A nanobody against an actinomycete OmpR/PhoB-type domain

The nanobody covered a surface of helices and adjoining loops on an OmpR/PhoB-type domain-containing protein from Actinomycetes, where exposed arginines lay among small alanine and glycine residues. All structures and outcomes reflect computed predictions of the interface, and none was measured in a laboratory.

Target sequence: MRVRLLGALEVLDDDGAPVAVAGARVRALLAVLALQPGRLVPADRLVDALWEDGPPANAANALQTLVKRLRAALGRSGAVLWRDGGYVLGVERRRSTPTCSPH

Starting nanobody: QVQLQESGGGLVQAGGSLRLSCAASGIPVDLWNAAWYRQTPGKQRERIAIIDIDGSINYVDSVKGRFTISRDDAKNTMYLQMNSLIPEDTAVYYCNLQDFDGDPDDEFWGRGTQVTVSS

Numbering is sequential along each chain and follows no antibody scheme. Changes were made in the binder, and target residues are marked as such. Each trial was compared with the parent, the best design up to that point.

Trial 1. Under D54K in CDR2 and F100Y, D103V and D105E in CDR3, predicted binding improved. The longer E105 formed a salt bridge with target R25, and Y100 grazed target R25 and W51, where F100 had made no steady contact. K54 and V103 had no steady partners. D106 gained packing on target A24, while D99 and D101 lost their salt bridges to target R69 and R25, respectively. No single change could be credited, and all four were carried forward.

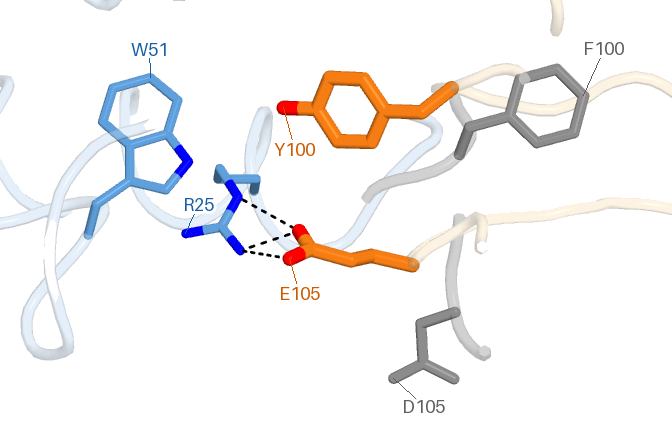
D105E and F100Y near target R25 and W51, with old side chains gray, new ones orange and target residues blue. These views use one predicted model apiece and draw its polar contacts as dashes; only those that persist from model to model count as bonds in the text.

Trial 2. Applied to the parent, I27Y (CDR1) and D99E (CDR3) strongly disfavored predicted binding, and the binder could not be placed reliably. I27 had packed on target A22, and D99 had brushed target R69. The bulkier tyrosine may have fitted poorly, or the longer acid may have been misplaced.

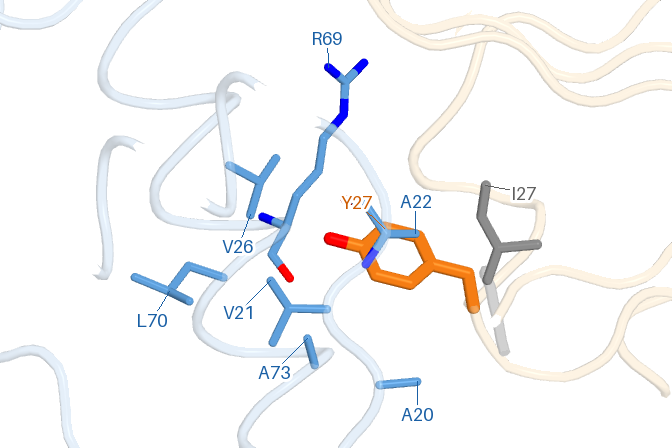
I27Y overlaid on the parent's pose, near target A22, V26 and R69.

Trial 3. The variant with G26D, P28Q and W32Y in CDR1 and D106S in CDR3 probably bound far worse, as modelled, with no dependable pose. G26 and P28 had only skimmed the target. W32, however, had packed on target A22, G23 and R69, and D106 had hydrogen-bonded to the target A24 backbone, so shrinking these two plausibly cost more.

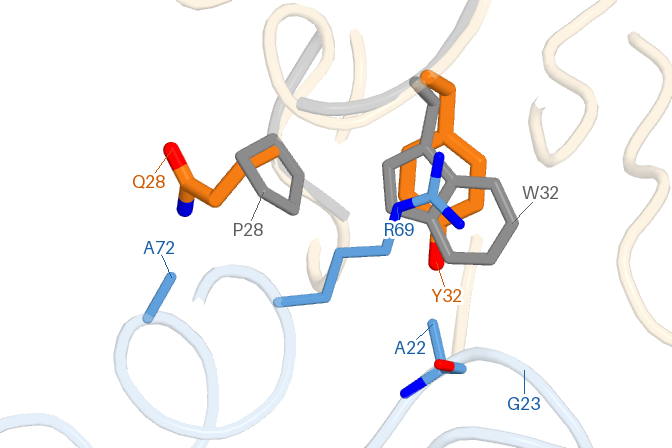
W32Y and P28Q overlaid on the parent's pose, near target A22, G23, R69 and A72.

Trial 4. For predicted binding, G26L and D99H were highly detrimental, leaving the binder's placement uncertain. The replaced residues had only lightly touched target A22 and R69, respectively. Losing glycine's flexibility, or an acid beside an arginine, might have been responsible.

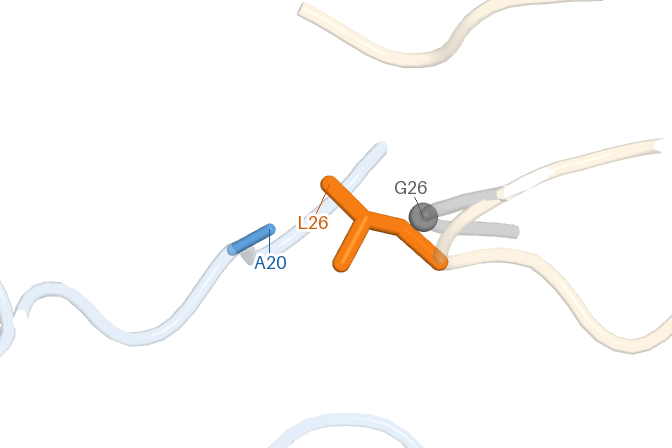
G26L overlaid on the parent's pose, near target A20.

Trial 5. With G26V and W32N, the binder was expected to bind much less tightly, and no clear pose emerged. Asparagine offered little to replace the broad indole lying on target A22, G23 and R69, and the branched valine may also have strained CDR1.

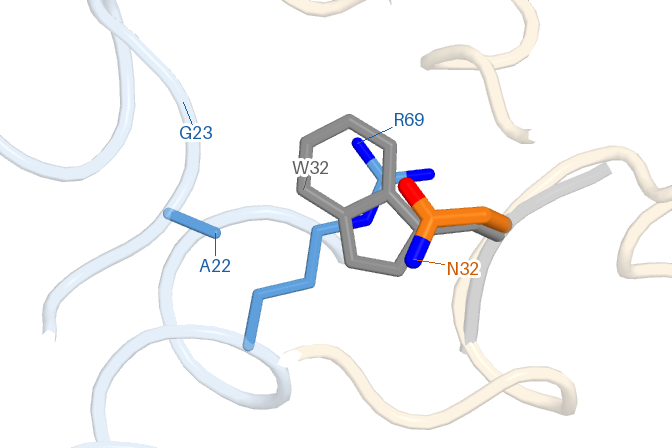
W32N overlaid on the parent's pose, near target A22, G23 and R69.

Trial 6. Under I27V and I53Y, predicted binding was severely impaired, and the complex was poorly defined. I27 had rested on target A22 and I53, in CDR2, on target T65. Shortening one side chain and enlarging the other may have spoiled the fit.

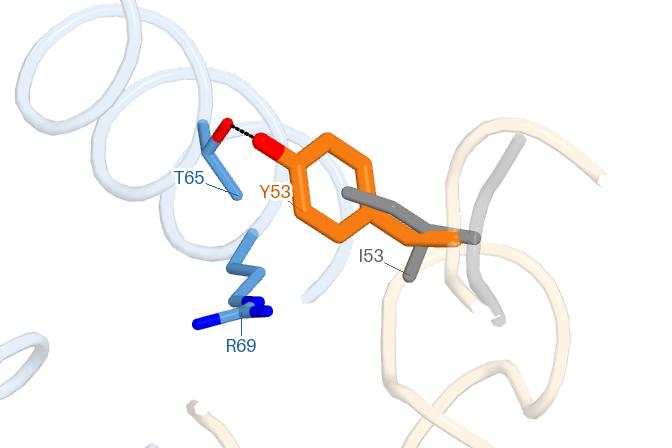
I53Y near target T65 and R69.

Trial 7. Applied together, I27M, D99S, Y100F and F108Y weighed heavily against predicted binding and yielded no reliable pose. I27 and F108 (CDR3) had both packed on target A22, whose methyl group suits nonpolar neighbors. D99 and Y100 had made only faint contacts, but their charge and hydroxyl were lost too, so the cause remained open.

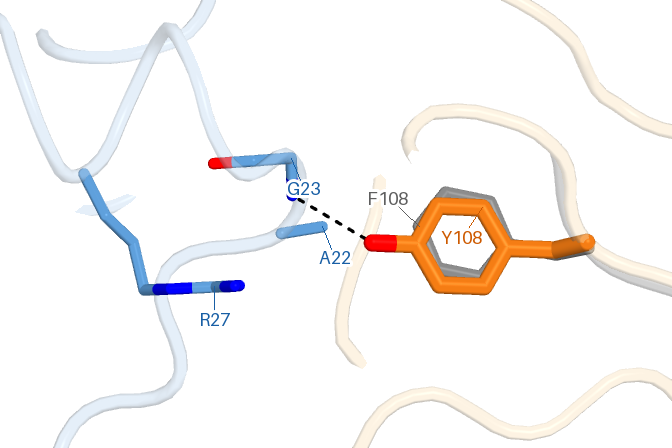
F108Y near target A22, G23 and R27.

Trial 8. The P28N and L31V variant, altered only in CDR1, probably bound better according to the prediction. N28 packed on target A72, which proline had merely grazed. V31 kept leucine's packing and backbone hydrogen bond with target R69 and also reached target A72, suggesting a closer seat on that helix. Both changes entered the parent.

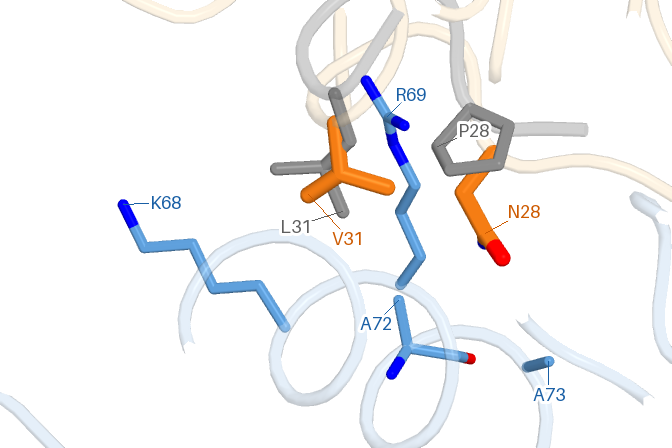
L31V and P28N near target K68, R69, A72 and A73.

Trial 9. As far as predicted binding went, V31L, W32Y, A34V and P104D were very detrimental, and no convincing pose remained. A34 and P104 had lacked steady contacts, and leucine had previously fitted at position 31. Reduced coverage of target A22, G23 and R69 by the smaller ring at position 32 was therefore a plausible cause.

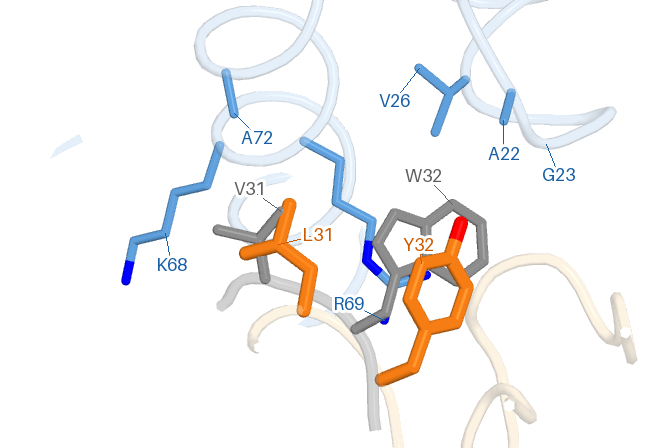
V31L and W32Y near target A22, G23, K68, R69 and A72.

Trial 10. With V31L and G102N (CDR3), the binder was expected to bind less tightly. L31 kept the contacts with target R69 but packed on target K68 in place of A72. N28 lost its packing on target A72, and D99 lost a backbone hydrogen bond to target R69. Position 102 had no steady contact before or after, so any effect there was presumably indirect. The parent was retained.

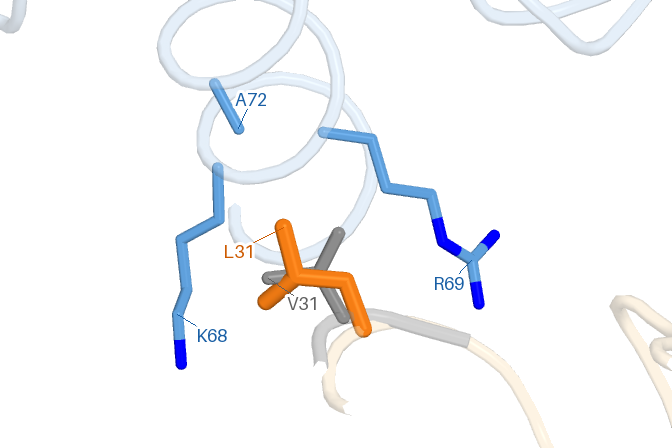
V31L near target K68, R69 and A72.

Trial 11. Under D99N and D106G, predicted binding was greatly impaired, with no trustworthy placement. D99 had made a backbone hydrogen bond to target R69, while D106 had packed on target G23 and A24 and hydrogen-bonded to the latter's backbone. Removing two negative charges probably suited this basic surface poorly.

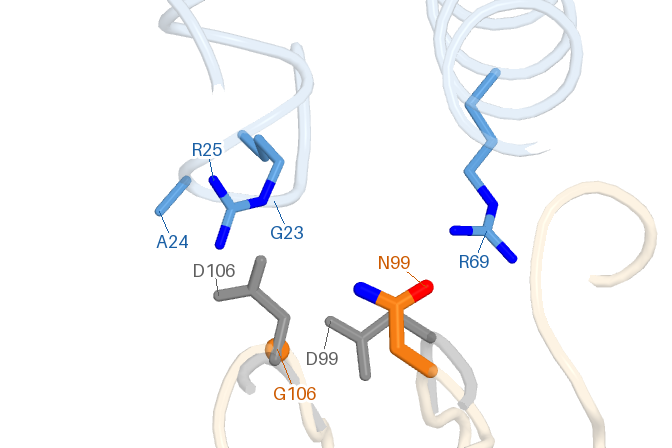
D99N and D106G overlaid on the parent's pose, near target G23, A24, R25 and R69.

Trial 12. Applied to the parent, I27V, N28L, I53R and E105I sharply disfavored predicted binding and left the pose unresolved. The first three positions had packed on target A22, A72 and T65, respectively. Isoleucine could not reproduce the salt bridge from E105 to target R25, and R53 may have been repelled by target R69.

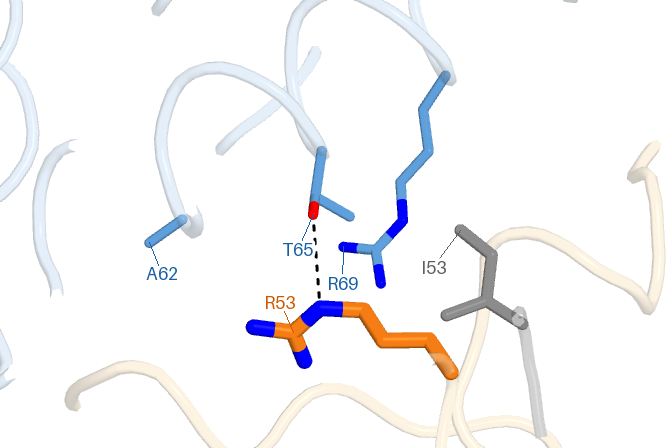
I53R near target A62, T65 and R69.

Trial 13. The V31L and E107Q variant probably bound better, as computed. L31 again exchanged target A72 for K68, and N28 and W32 lost packing on target A72 and A22, respectively. In CDR3, D99 traded its backbone hydrogen bond for salt bridges with target R25 and R69, and Y100 gained a hydrogen bond to target W51. Position 107 had no steady contact in either form. Because V31L had also featured in trial 10, the difference pointed to adding E107Q or keeping G102, perhaps through the shape of CDR3. Both changes were carried forward.

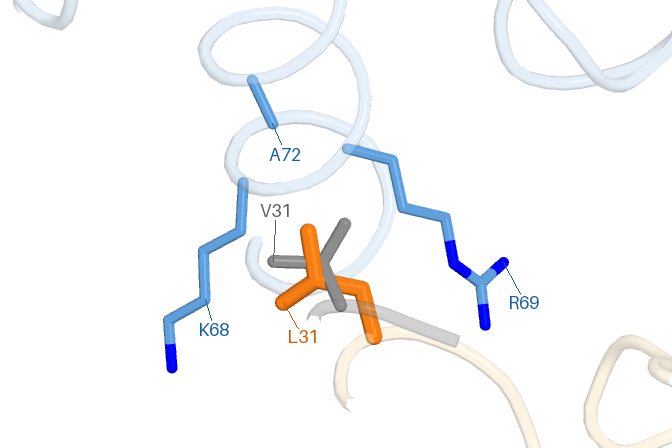
V31L near target K68, R69 and A72.

Trial 14. For predicted binding, L31W and D101A were strongly detrimental, and the binder found no well-defined position. Tryptophan may have been too large where L31 had lain against target K68 and R69. Alanine also removed the salt bridge to target R25 that D101 had by then regained.

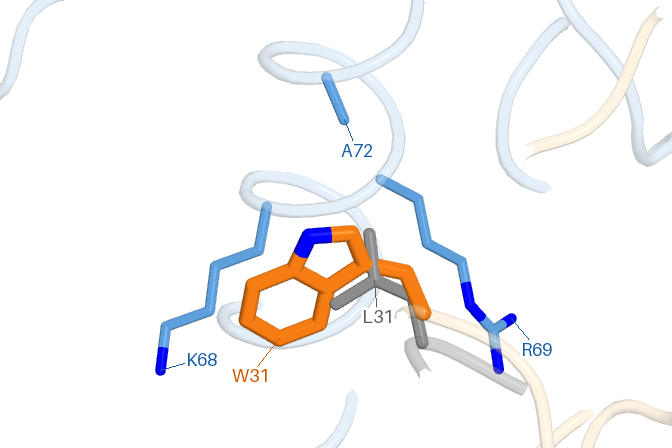
L31W near target K68, R69 and A72.

Trial 15. With S56G (CDR2) and Y100F, the binder was expected to bind less tightly. F100 packed on target W51, P56 and A62 but lacked tyrosine's hydrogen bond to target W51, and a new salt bridge from D106 to target R25 did not compensate. Position 56 of the binder had no steady contact either way, making the missing hydroxyl the likelier cause. The parent was kept.

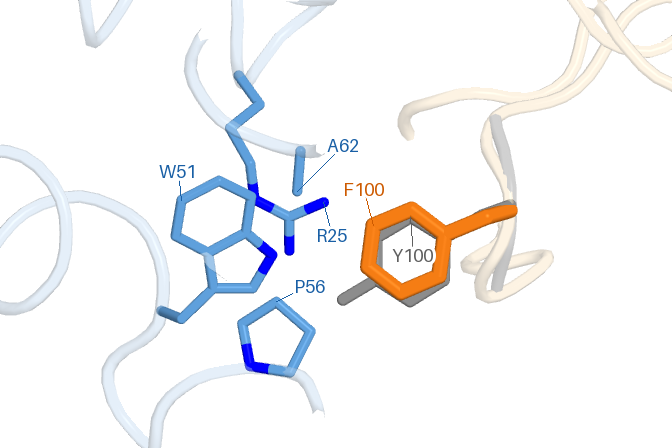
Y100F near target R25, W51, P56 and A62.

Trial 16. Under I27R, L31Q, D99W and Y100D, predicted binding was badly impaired, and no credible pose was obtained. Polar side chains replaced the nonpolar ones packed on target A22, K68 and R69. The changes also removed the acid bridging target R25 and R69 and the tyrosine contacting target W51 and P56.

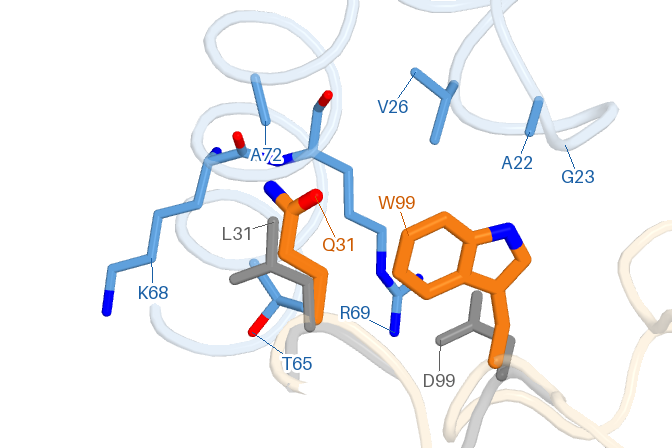
L31Q and D99W overlaid on the parent's pose, near target V26, T65, K68 and R69.

Trial 17. Applied to the parent, D99Y and F108Y strongly disfavored predicted binding, leaving the arrangement in doubt. A neutral, bulky ring could not replace the salt bridges from D99 to target R25 and R69. The hydroxyl added at position 108, which had packed on target A22, may have contributed.

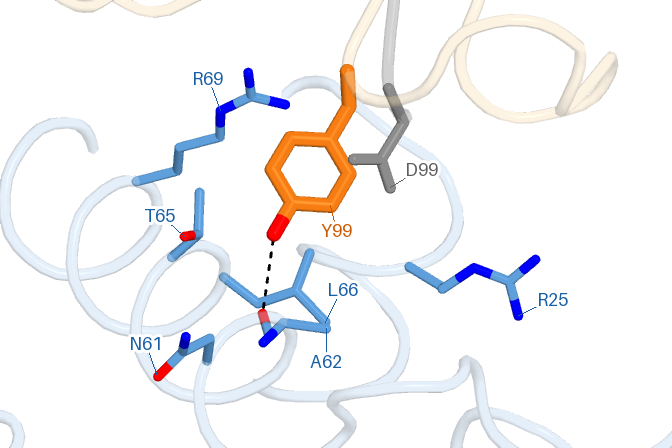
D99Y near target R25, N61, T65 and R69.

The best design came from trial 13 and carried P28N, D54K, F100Y, D103V, D105E and E107Q, with L31 restored. It was predicted to bind far better than the start, with moderate confidence in its interface.

Final nanobody: QVQLQESGGGLVQAGGSLRLSCAASGINVDLWNAAWYRQTPGKQRERIAIIDIKGSINYVDSVKGRFTISRDDAKNTMYLQMNSLIPEDTAVYYCNLQDYDGVPEDQFWGRGTQVTVSS

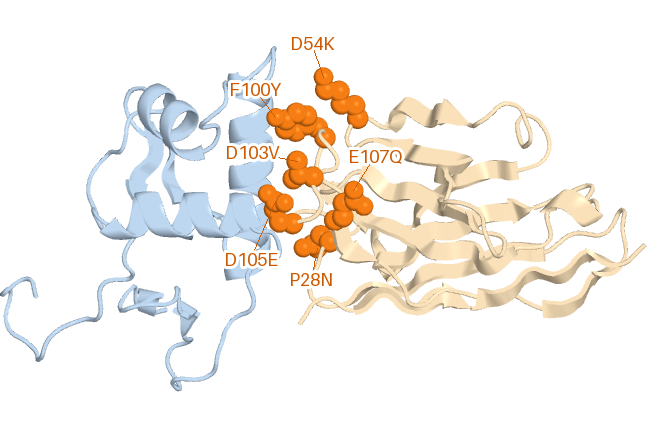
The final complex, with the target pale blue, the binder pale orange and side chains differing from the start as orange spheres.

The predictions favored acidic CDR3 residues facing the target's arginines, with D99 bridging target R25 and R69 and D101 pairing with target R25. They also favored D106 hydrogen-bonding to the backbone of target A24 and R25, E105 packing on target A24, and a tyrosine at position 100 to hydrogen-bond with target W51. Nonpolar packing completed the interface: V2, I27 and F108 on target A22, W32 on target G23, V26 and R69, I53 on target T65, and leucine or valine at position 31 on target R69.

The predictions argued against replacing D99, even with glutamate or asparagine, shrinking W32, removing the other contacting acids, or altering G26, I27, I53 or F108. Every trial combined changes, so these preferences remain inferences about individual positions.